Changing a minibinder against an Lrp family regulator

The target was a DNA-binding transcriptional regulator of the Lrp family, from the Terrabacteria group.

Target sequence: MREILELLEKDSTLGHDTLATMTGRSVAEVTAQVEEWERAGVIRRYKAVVDWEKVDGDSGEVTAFIDVAVTPARGVGFDDVAERIARFDEVLSCYLVSGGHDLRCTVVGPNIRAVSDFVSRKLSTIDRVQATATHFVLKTHKRDGDSFSDPEPDHRLPVTP

Starting binder: NFAEAYSEAIDIAEEYYEEAQKNDPDAPEATLQFDFKSDNEMTLKLKIGDKEITFDVTDDEEQ

Predicted starting complex, target first:
Amino acid sequence: MREILELLEKDSTLGHDTLATMTGRSVAEVTAQVEEWERAGVIRRYKAVVDWEKVDGDSGEVTAFIDVAVTPARGVGFDDVAERIARFDEVLSCYLVSGGHDLRCTVVGPNIRAVSDFVSRKLSTIDRVQATATHFVLKTHKRDGDSFSDPEPDHRLPVTP
Amino acid sequence: NFAEAYSEAIDIAEEYYEEAQKNDPDAPEATLQFDFKSDNEMTLKLKIGDKEITFDVTDDEEQ
């Protein structure tokens, strides 16, 4: 059944009848399993992968990676700080990471000033946030397994002189 | 003061970002770091490629 999740993760538009054929199962079995995964929260939601640069061009939003150093507290891990950061709508991701910083977040805003203001005015209000480092995203080539580069020419395509 | 140092660092970062987005594959990376040393003292560090500008900022004029 794991194979069904892998297929859906690559193309969520696959119908249950197609999934059943591809995995050698009945449609009823596939439907019941997918519905159970949705109920149990194994499948969180479905969404489109959108290339916002093609929609908005140069006037699109700015994305930044923010590394956050957190002051340790006895008996309290980093989850409390991470959850507070994750509540901000500007935050697209927030991870507990190994290395020199404790949390790594992705933040979006309409411009560089808005992202910098988020750090200085919202992140700075969180107890235990000691320091941050912001790295602005200049170009997204690939994100979460999705490519945003135009495909290279392929001479095996039926484009022949 | 803090507002001036902050605004200068942001203005520099915006200028760099706009230049980099003109499809220069060798454009220098920009990072902006905040170090909250105390309730009334902060350090801003702007790195553009190999260049680094540091501002020591207090948000208070003594008193």

All structures and binding changes here came from computer predictions, and none was observed in an experiment.

The first mutant made two changes in the binder's first strand, Q33->V and F36->S. Q33 had rested against target A133, while F36 had packed against target S124, V129, Q130 and A131 and made a backbone hydrogen bond to Q130. Following these changes, predicted binding was weaker, and the starting design remained the template (the best design so far). The mutant could not be placed reliably on the target. Serine probably left the ring's space empty, though the valine may also have contributed.

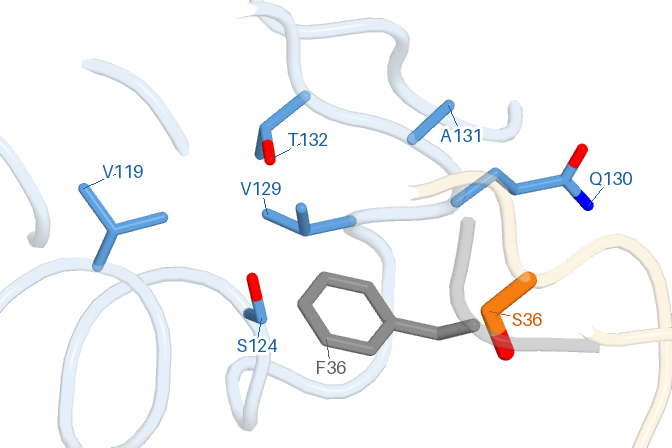
F36->S beside target S124, V129, Q130 and A131, with the old side chain gray, the new one orange and target residues blue. Only one of the repeated predictions is pictured each time, with dashes for its possible hydrogen bonds; the description keeps to bonds found in a majority of the models.

Next came I10->M in the binder's first helix and F34->M in the strand. I10 had touched target R113 and S116; F34 had touched V119 and S120 and paired its backbone with T132. The predicted comparison favored this mutant, and it became the template. Both methionines kept those contacts, and M34 also reached S116. Binder Y6 and A30 gained hydrogen bonds to target S116 and the F136 backbone, respectively, while binder Y17 lost target V62 and binder A20 lost L138. Flexible side chains may have let helix and strand settle more closely.

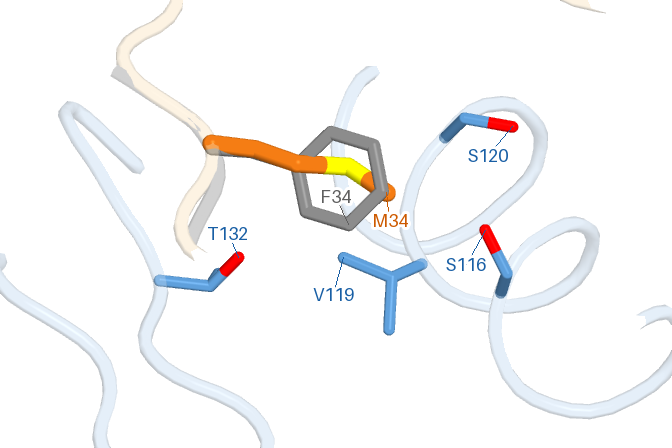
F34->M with target S116, V119, S120 and T132.

M10->L was then paired with L32->A. M10 had lain against target R113 and S116, and strand residue L32 against S116 and F136, with a backbone bond to T134. In this mutant, the modelled hold on the target was far weaker, and no dependable placement emerged. Alanine may have left a cavity, or branched leucine may have fitted methionine's space poorly.

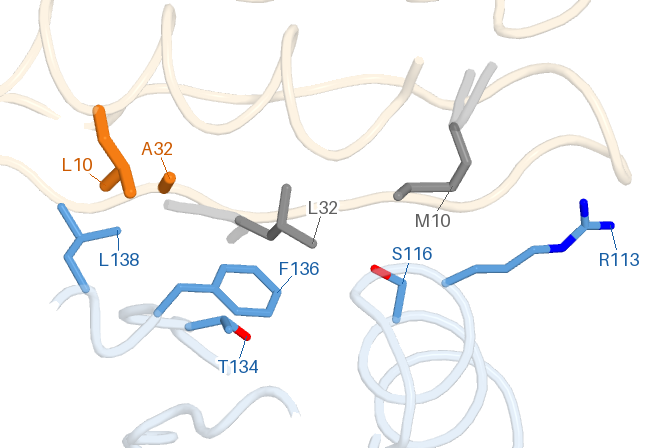
L32->A and M10->L with target R113, S116, T134 and F136.

M10->R and F36->L replaced the methionine beside target R113 and S116 and the ring beside V129 and A131. For this mutant, expected binding was far weaker than the template's, and its position on the target was uncertain. Arginine could have been repelled by R113, and leucine offered less surface than phenylalanine.

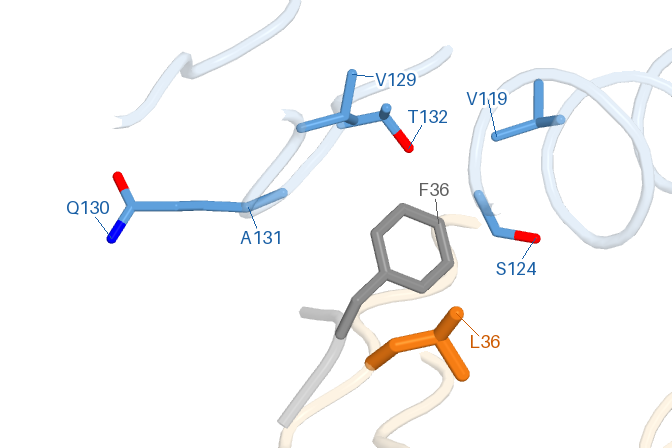
F36->L laid onto the template's pose, near target S124, V129 and A131.

Another mutant combined A3->E and E15->A in the helix with A27->V in a loop. A3 and E15 had made no lasting target contact, and A27 had only grazed target L138. Assessed for binding, this mutant was predicted to beat the template, and all three changes were kept. The changed positions touched no more than before, although binder F36 picked up target V119. The contacts did not clearly explain the gain.

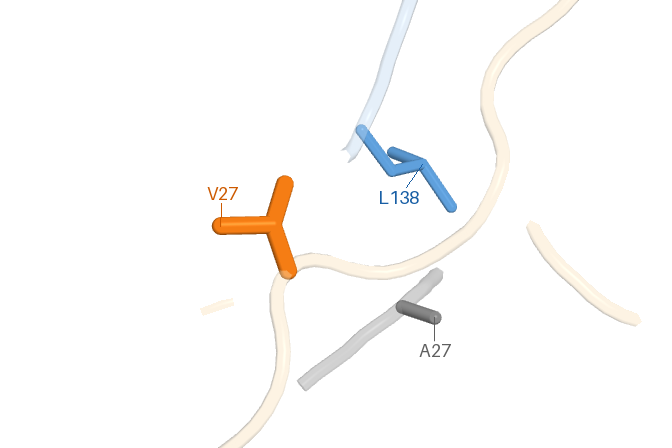
A27->V next to target L138.

M10->F and E14->Y both fell in the helix, where M10 had packed on target R113 and S116 and E14 had formed a salt bridge with R113. With these two, predicted binding got much worse, and no convincing complex resulted. Tyrosine could not supply the negative charge for that bridge, and two rings may have crowded the target's helix.

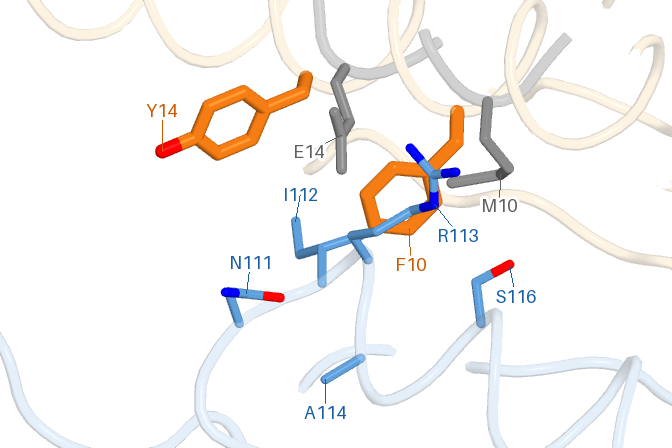
M10->F and E14->Y laid onto the template's pose, by target I112, R113 and S116.

E29->K came together with F36->P. Loop residue E29 had brushed target L138, while F36 had covered V119, S120, S124 and V129 to A131, with its backbone bond to Q130. Following these changes, computed binding was far weaker, with no trustworthy placement. Proline was the likelier cause, since it lacks both the aromatic ring and the backbone NH used in strand pairing.

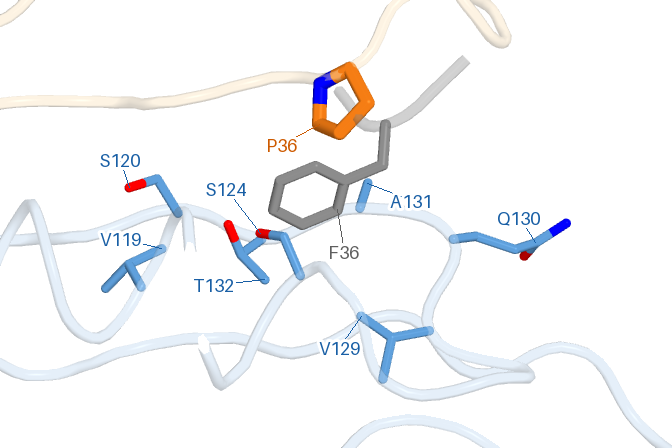
F36->P with target V119, S124, V129 and Q130.

D35->E and F36->L changed neighbors in the strand. D35 had only skimmed target Q130 and A131, whereas F36 had sat among V119, S124 and V129. The prediction put this mutant far below the template and left its binding position unresolved. Since D35->E was a mild change at a marginal contact, suspicion fell on the leucine, now shared by two poor mutants.

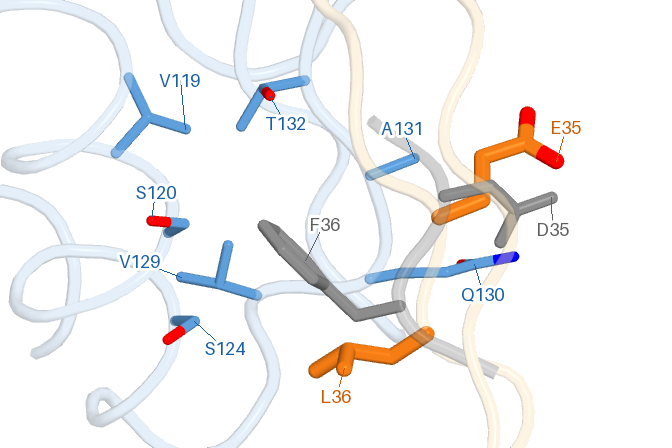
F36->L and D35->E laid onto the template's pose, near target V119, V129, Q130 and A131.

Q21->L changed a helix residue without a regular target contact, and Q33->E changed the strand residue lying on target A133. In this mutant, the predicted hold was stronger, and both changes entered the template. L21 stayed clear of the target and E33 still lay on A133, so the contacts offered no explanation.

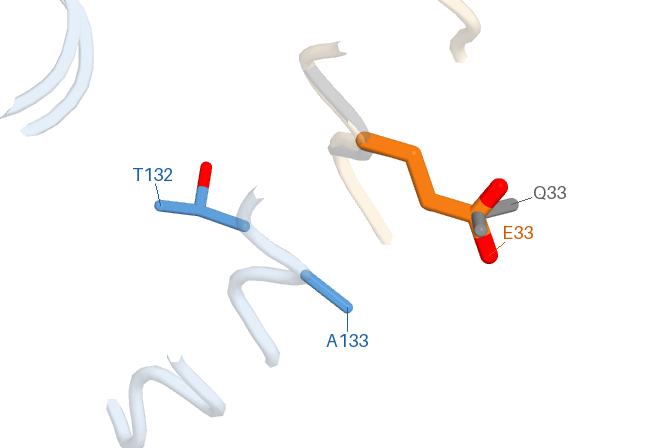
Q33->E beside target T132 and A133.

M10->Y and L32->V altered the residues flanking target S116, with M10 also touching R113 and L32 touching F136 and bonding to the T134 backbone. Here the expected binding was far weaker than the template's, and the mutant found no reliable position. Tyrosine may have been too bulky, or valine too short, as alanine may have been earlier.

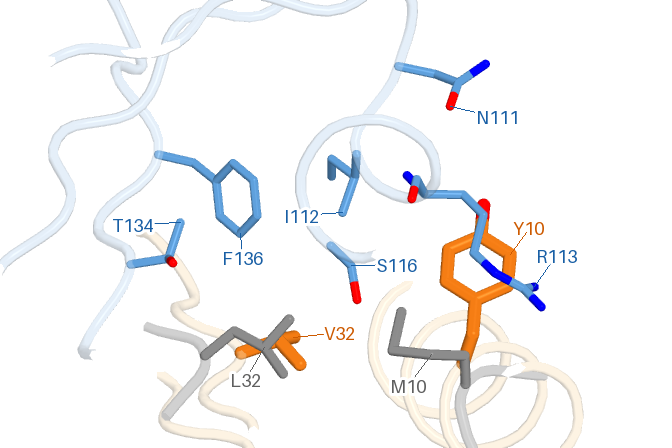
L32->V and M10->Y laid onto the template's pose, with target R113, S116, T134 and F136.

D35->L was combined with N40->G. D35 had lightly touched target Q130 and A131, and loop residue N40 had no persistent contact. This mutant was predicted to bind far less strongly than the template. L35 made the same light contacts, G40 made none, and binder F36 lost target S120. That seemed too little to account for the drop; glycine might have loosened the binder's loop.

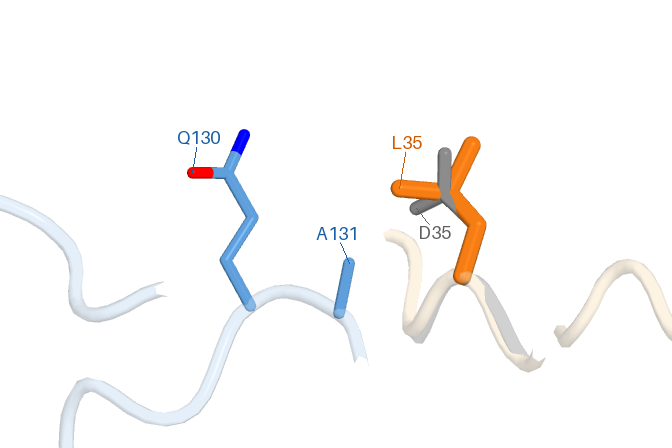
D35->L beside target Q130 and A131.

D35->L appeared again, with S7->N and Y16->L in the helix. S7 had hydrogen-bonded to target R113, Y16 had stayed off the target, and D35 had skimmed Q130 and A131. This time predicted binding stayed about where it was, and the template was retained. N7 kept the R113 bond, neither leucine added a contact, and binder F36 again lost S120. Since L35 was tolerated here, N40->G became the likelier cause of the previous drop.

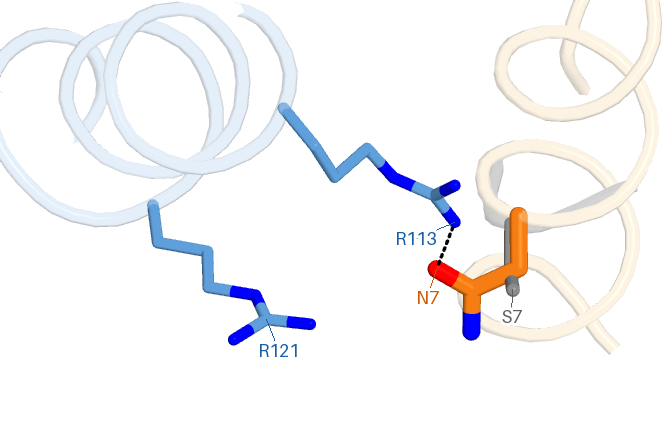
S7->N with target R113 and R121.

S7->N was also tried with A20->V. S7 had bonded to target R113, and helix residue A20 had no regular contact in this template. Following these changes, modelled binding was about as strong as before, so neither was kept. N7 bonded to both R113 and R121, and V20 stayed off the target. The extra bond may have been worth little because water competes for exposed polar groups.

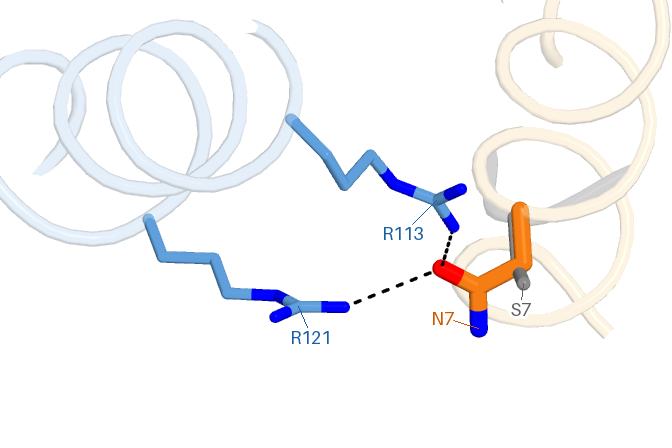
S7->N and the target arginines R113 and R121.

E14->A and F36->W came next. E14 had packed and formed a salt bridge with target R113, and F36 had touched V119, S120, S124, V129 and Q130. The computed comparison went against the mutant. A14 no longer held the target. W36 kept S124 and the Q130 backbone bond, but traded its other contacts for A131 and T132. Binder D35 gained packing on A131, and binder L32 lost S116. The missing salt bridge and the larger ring's shift away from both valines were each plausible costs.

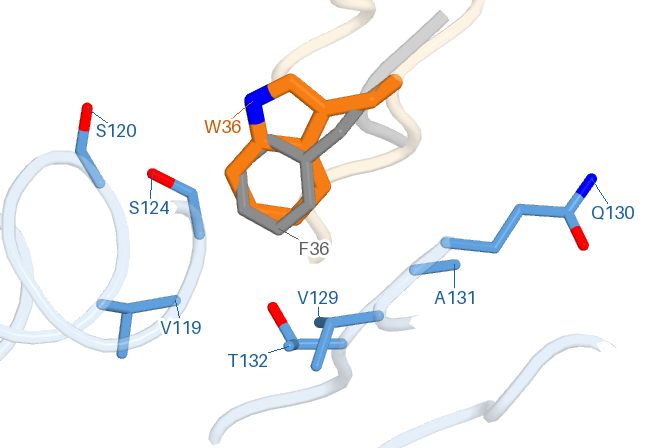
F36->W among target V119, S124, V129, A131 and T132.

T31->V and F36->P both lay in the strand. T31 had packed on and hydrogen-bonded to target H135, and F36 had packed around V119 and V129 while bonding to the Q130 backbone. The mutant's predicted hold was far weaker, with no credible placement. Valine lacked threonine's hydroxyl, but proline's likely disruption of the strand may have been enough, given its earlier showing.

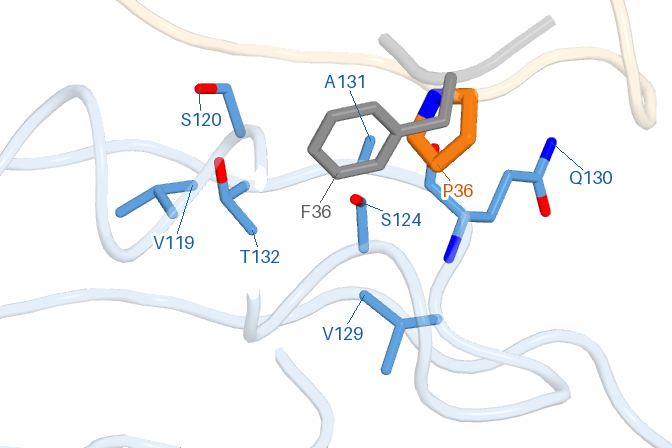
F36->P laid onto the template's pose, near target V119, V129 and Q130.

E8->R in the helix and P28->T in a loop replaced residues that had no sustained target contact. For this mutant, expected binding was stronger than the template's, and both changes were carried forward. R8 stayed off the target and T28 grazed L138. Binder Y17 and A30 now packed on target F136, binder E14 shifted its packing from R113 to I112, and binder F36 lost S120. Removing proline may have let the strand's start settle against F136, though the changes were not tested separately.

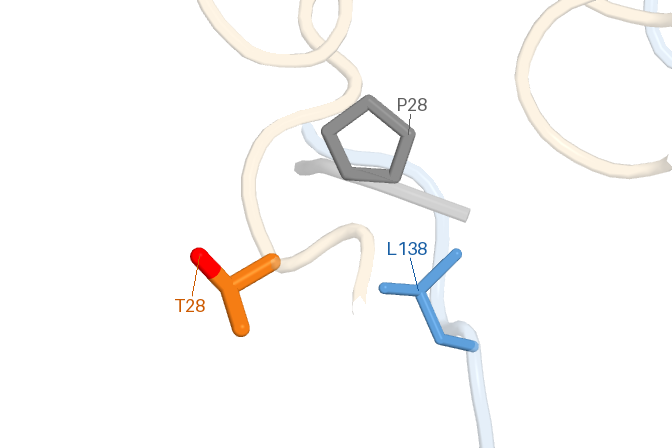
P28->T next to target L138.

S7->N was then paired with E33->R. S7 had bonded to target R113, and E33 had rested on A133. This mutant was predicted to bind about as strongly as the template, which stayed. N7 reached R113 and R121, and R33 still rested on A133. The charge at position 33 apparently mattered little, since either side chain could lay its carbon stem on the alanine.

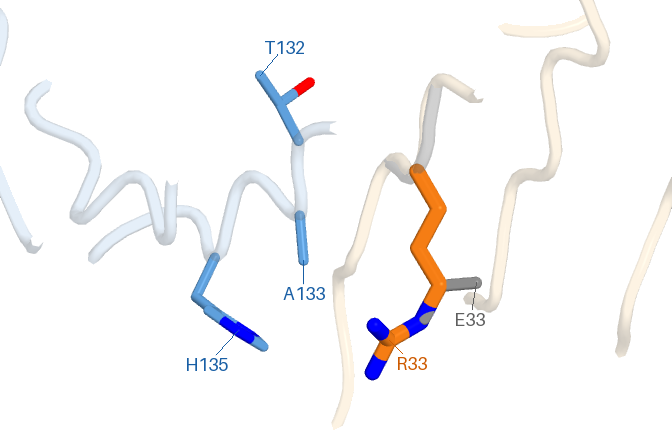
E33->R with target T132, A133 and H135.

S7->N, D35->L and E61->P were made together. S7 had bonded to target R113, D35 had brushed Q130 and A131, and E61, near the binder's C-terminus, had no lasting contact. Predicted binding again stayed roughly level, and the template was unchanged. N7 bonded to both arginines, L35 remained marginal and P61 stayed off the target, suggesting that these positions were fairly permissive.

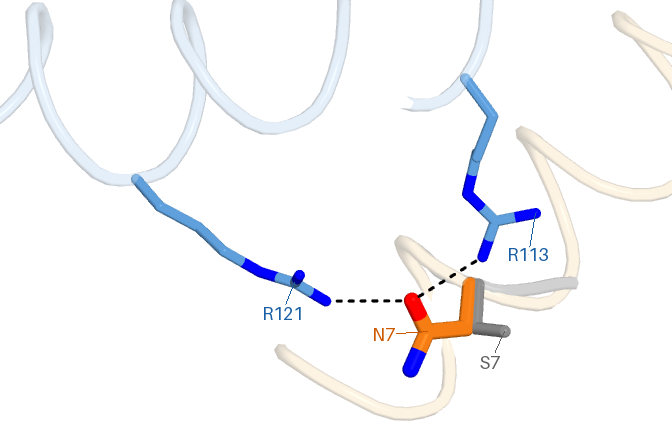
S7->N between target R113 and R121.

The best design overall was the template carrying A3->E, E8->R, I10->M, E15->A, Q21->L, A27->V, P28->T, Q33->E and F34->M. It was predicted to bind far better than the start, with a confidently modelled interface.

Final binder: NFEEAYSRAMDIAEAYYEEALKNDPDVTEATLEMDFKSDNEMTLKLKIGDKEITFDVTDDEEQ

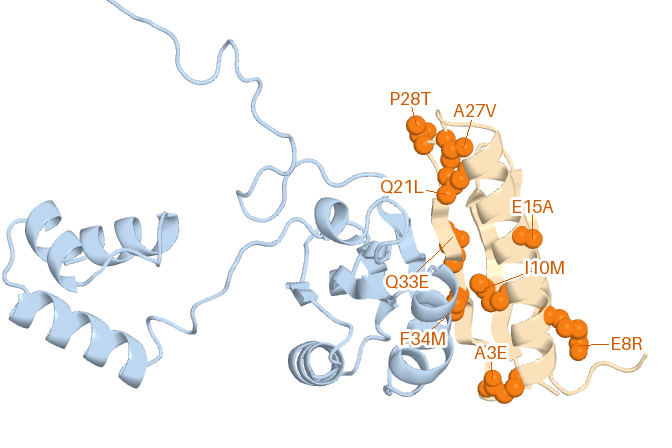
The whole final complex, with the target pale blue, the binder pale orange and side chains that differ from the start shown as orange spheres.

The predictions favored a binder strand paired along the target's strand, with binder A30, L32, M34 and F36 making backbone bonds to target F136, T134, T132 and Q130. Its hydrophobic side chains carried much of the packing: phenylalanine at 36 against target V119, S124, V129 and A131, methionine at 34 against S116, V119 and S120, and leucine at 32 against F136. Binder T31 supplied a hydrogen bond to target H135, while 33 and 35 accepted quite different side chains.

On the binder's helix, the favored design had flexible M10 against target R113 and S116, Y6 hydrogen-bonding to S116, D117 and S120, and Y17 packing on I112 and F136. Acidic residues met the target's arginines, with D11 and E14 on R113 and, in the final model, E3 on R121. Serine or asparagine at 7 could bond to R113.

The predictions argued against replacing F36, especially with proline or leucine, and against shrinking L32, putting leucine, arginine or a ring at 10, removing the acid at 14, or placing glycine at 40. Each of those changes came with others, so these remained inferences about individual positions.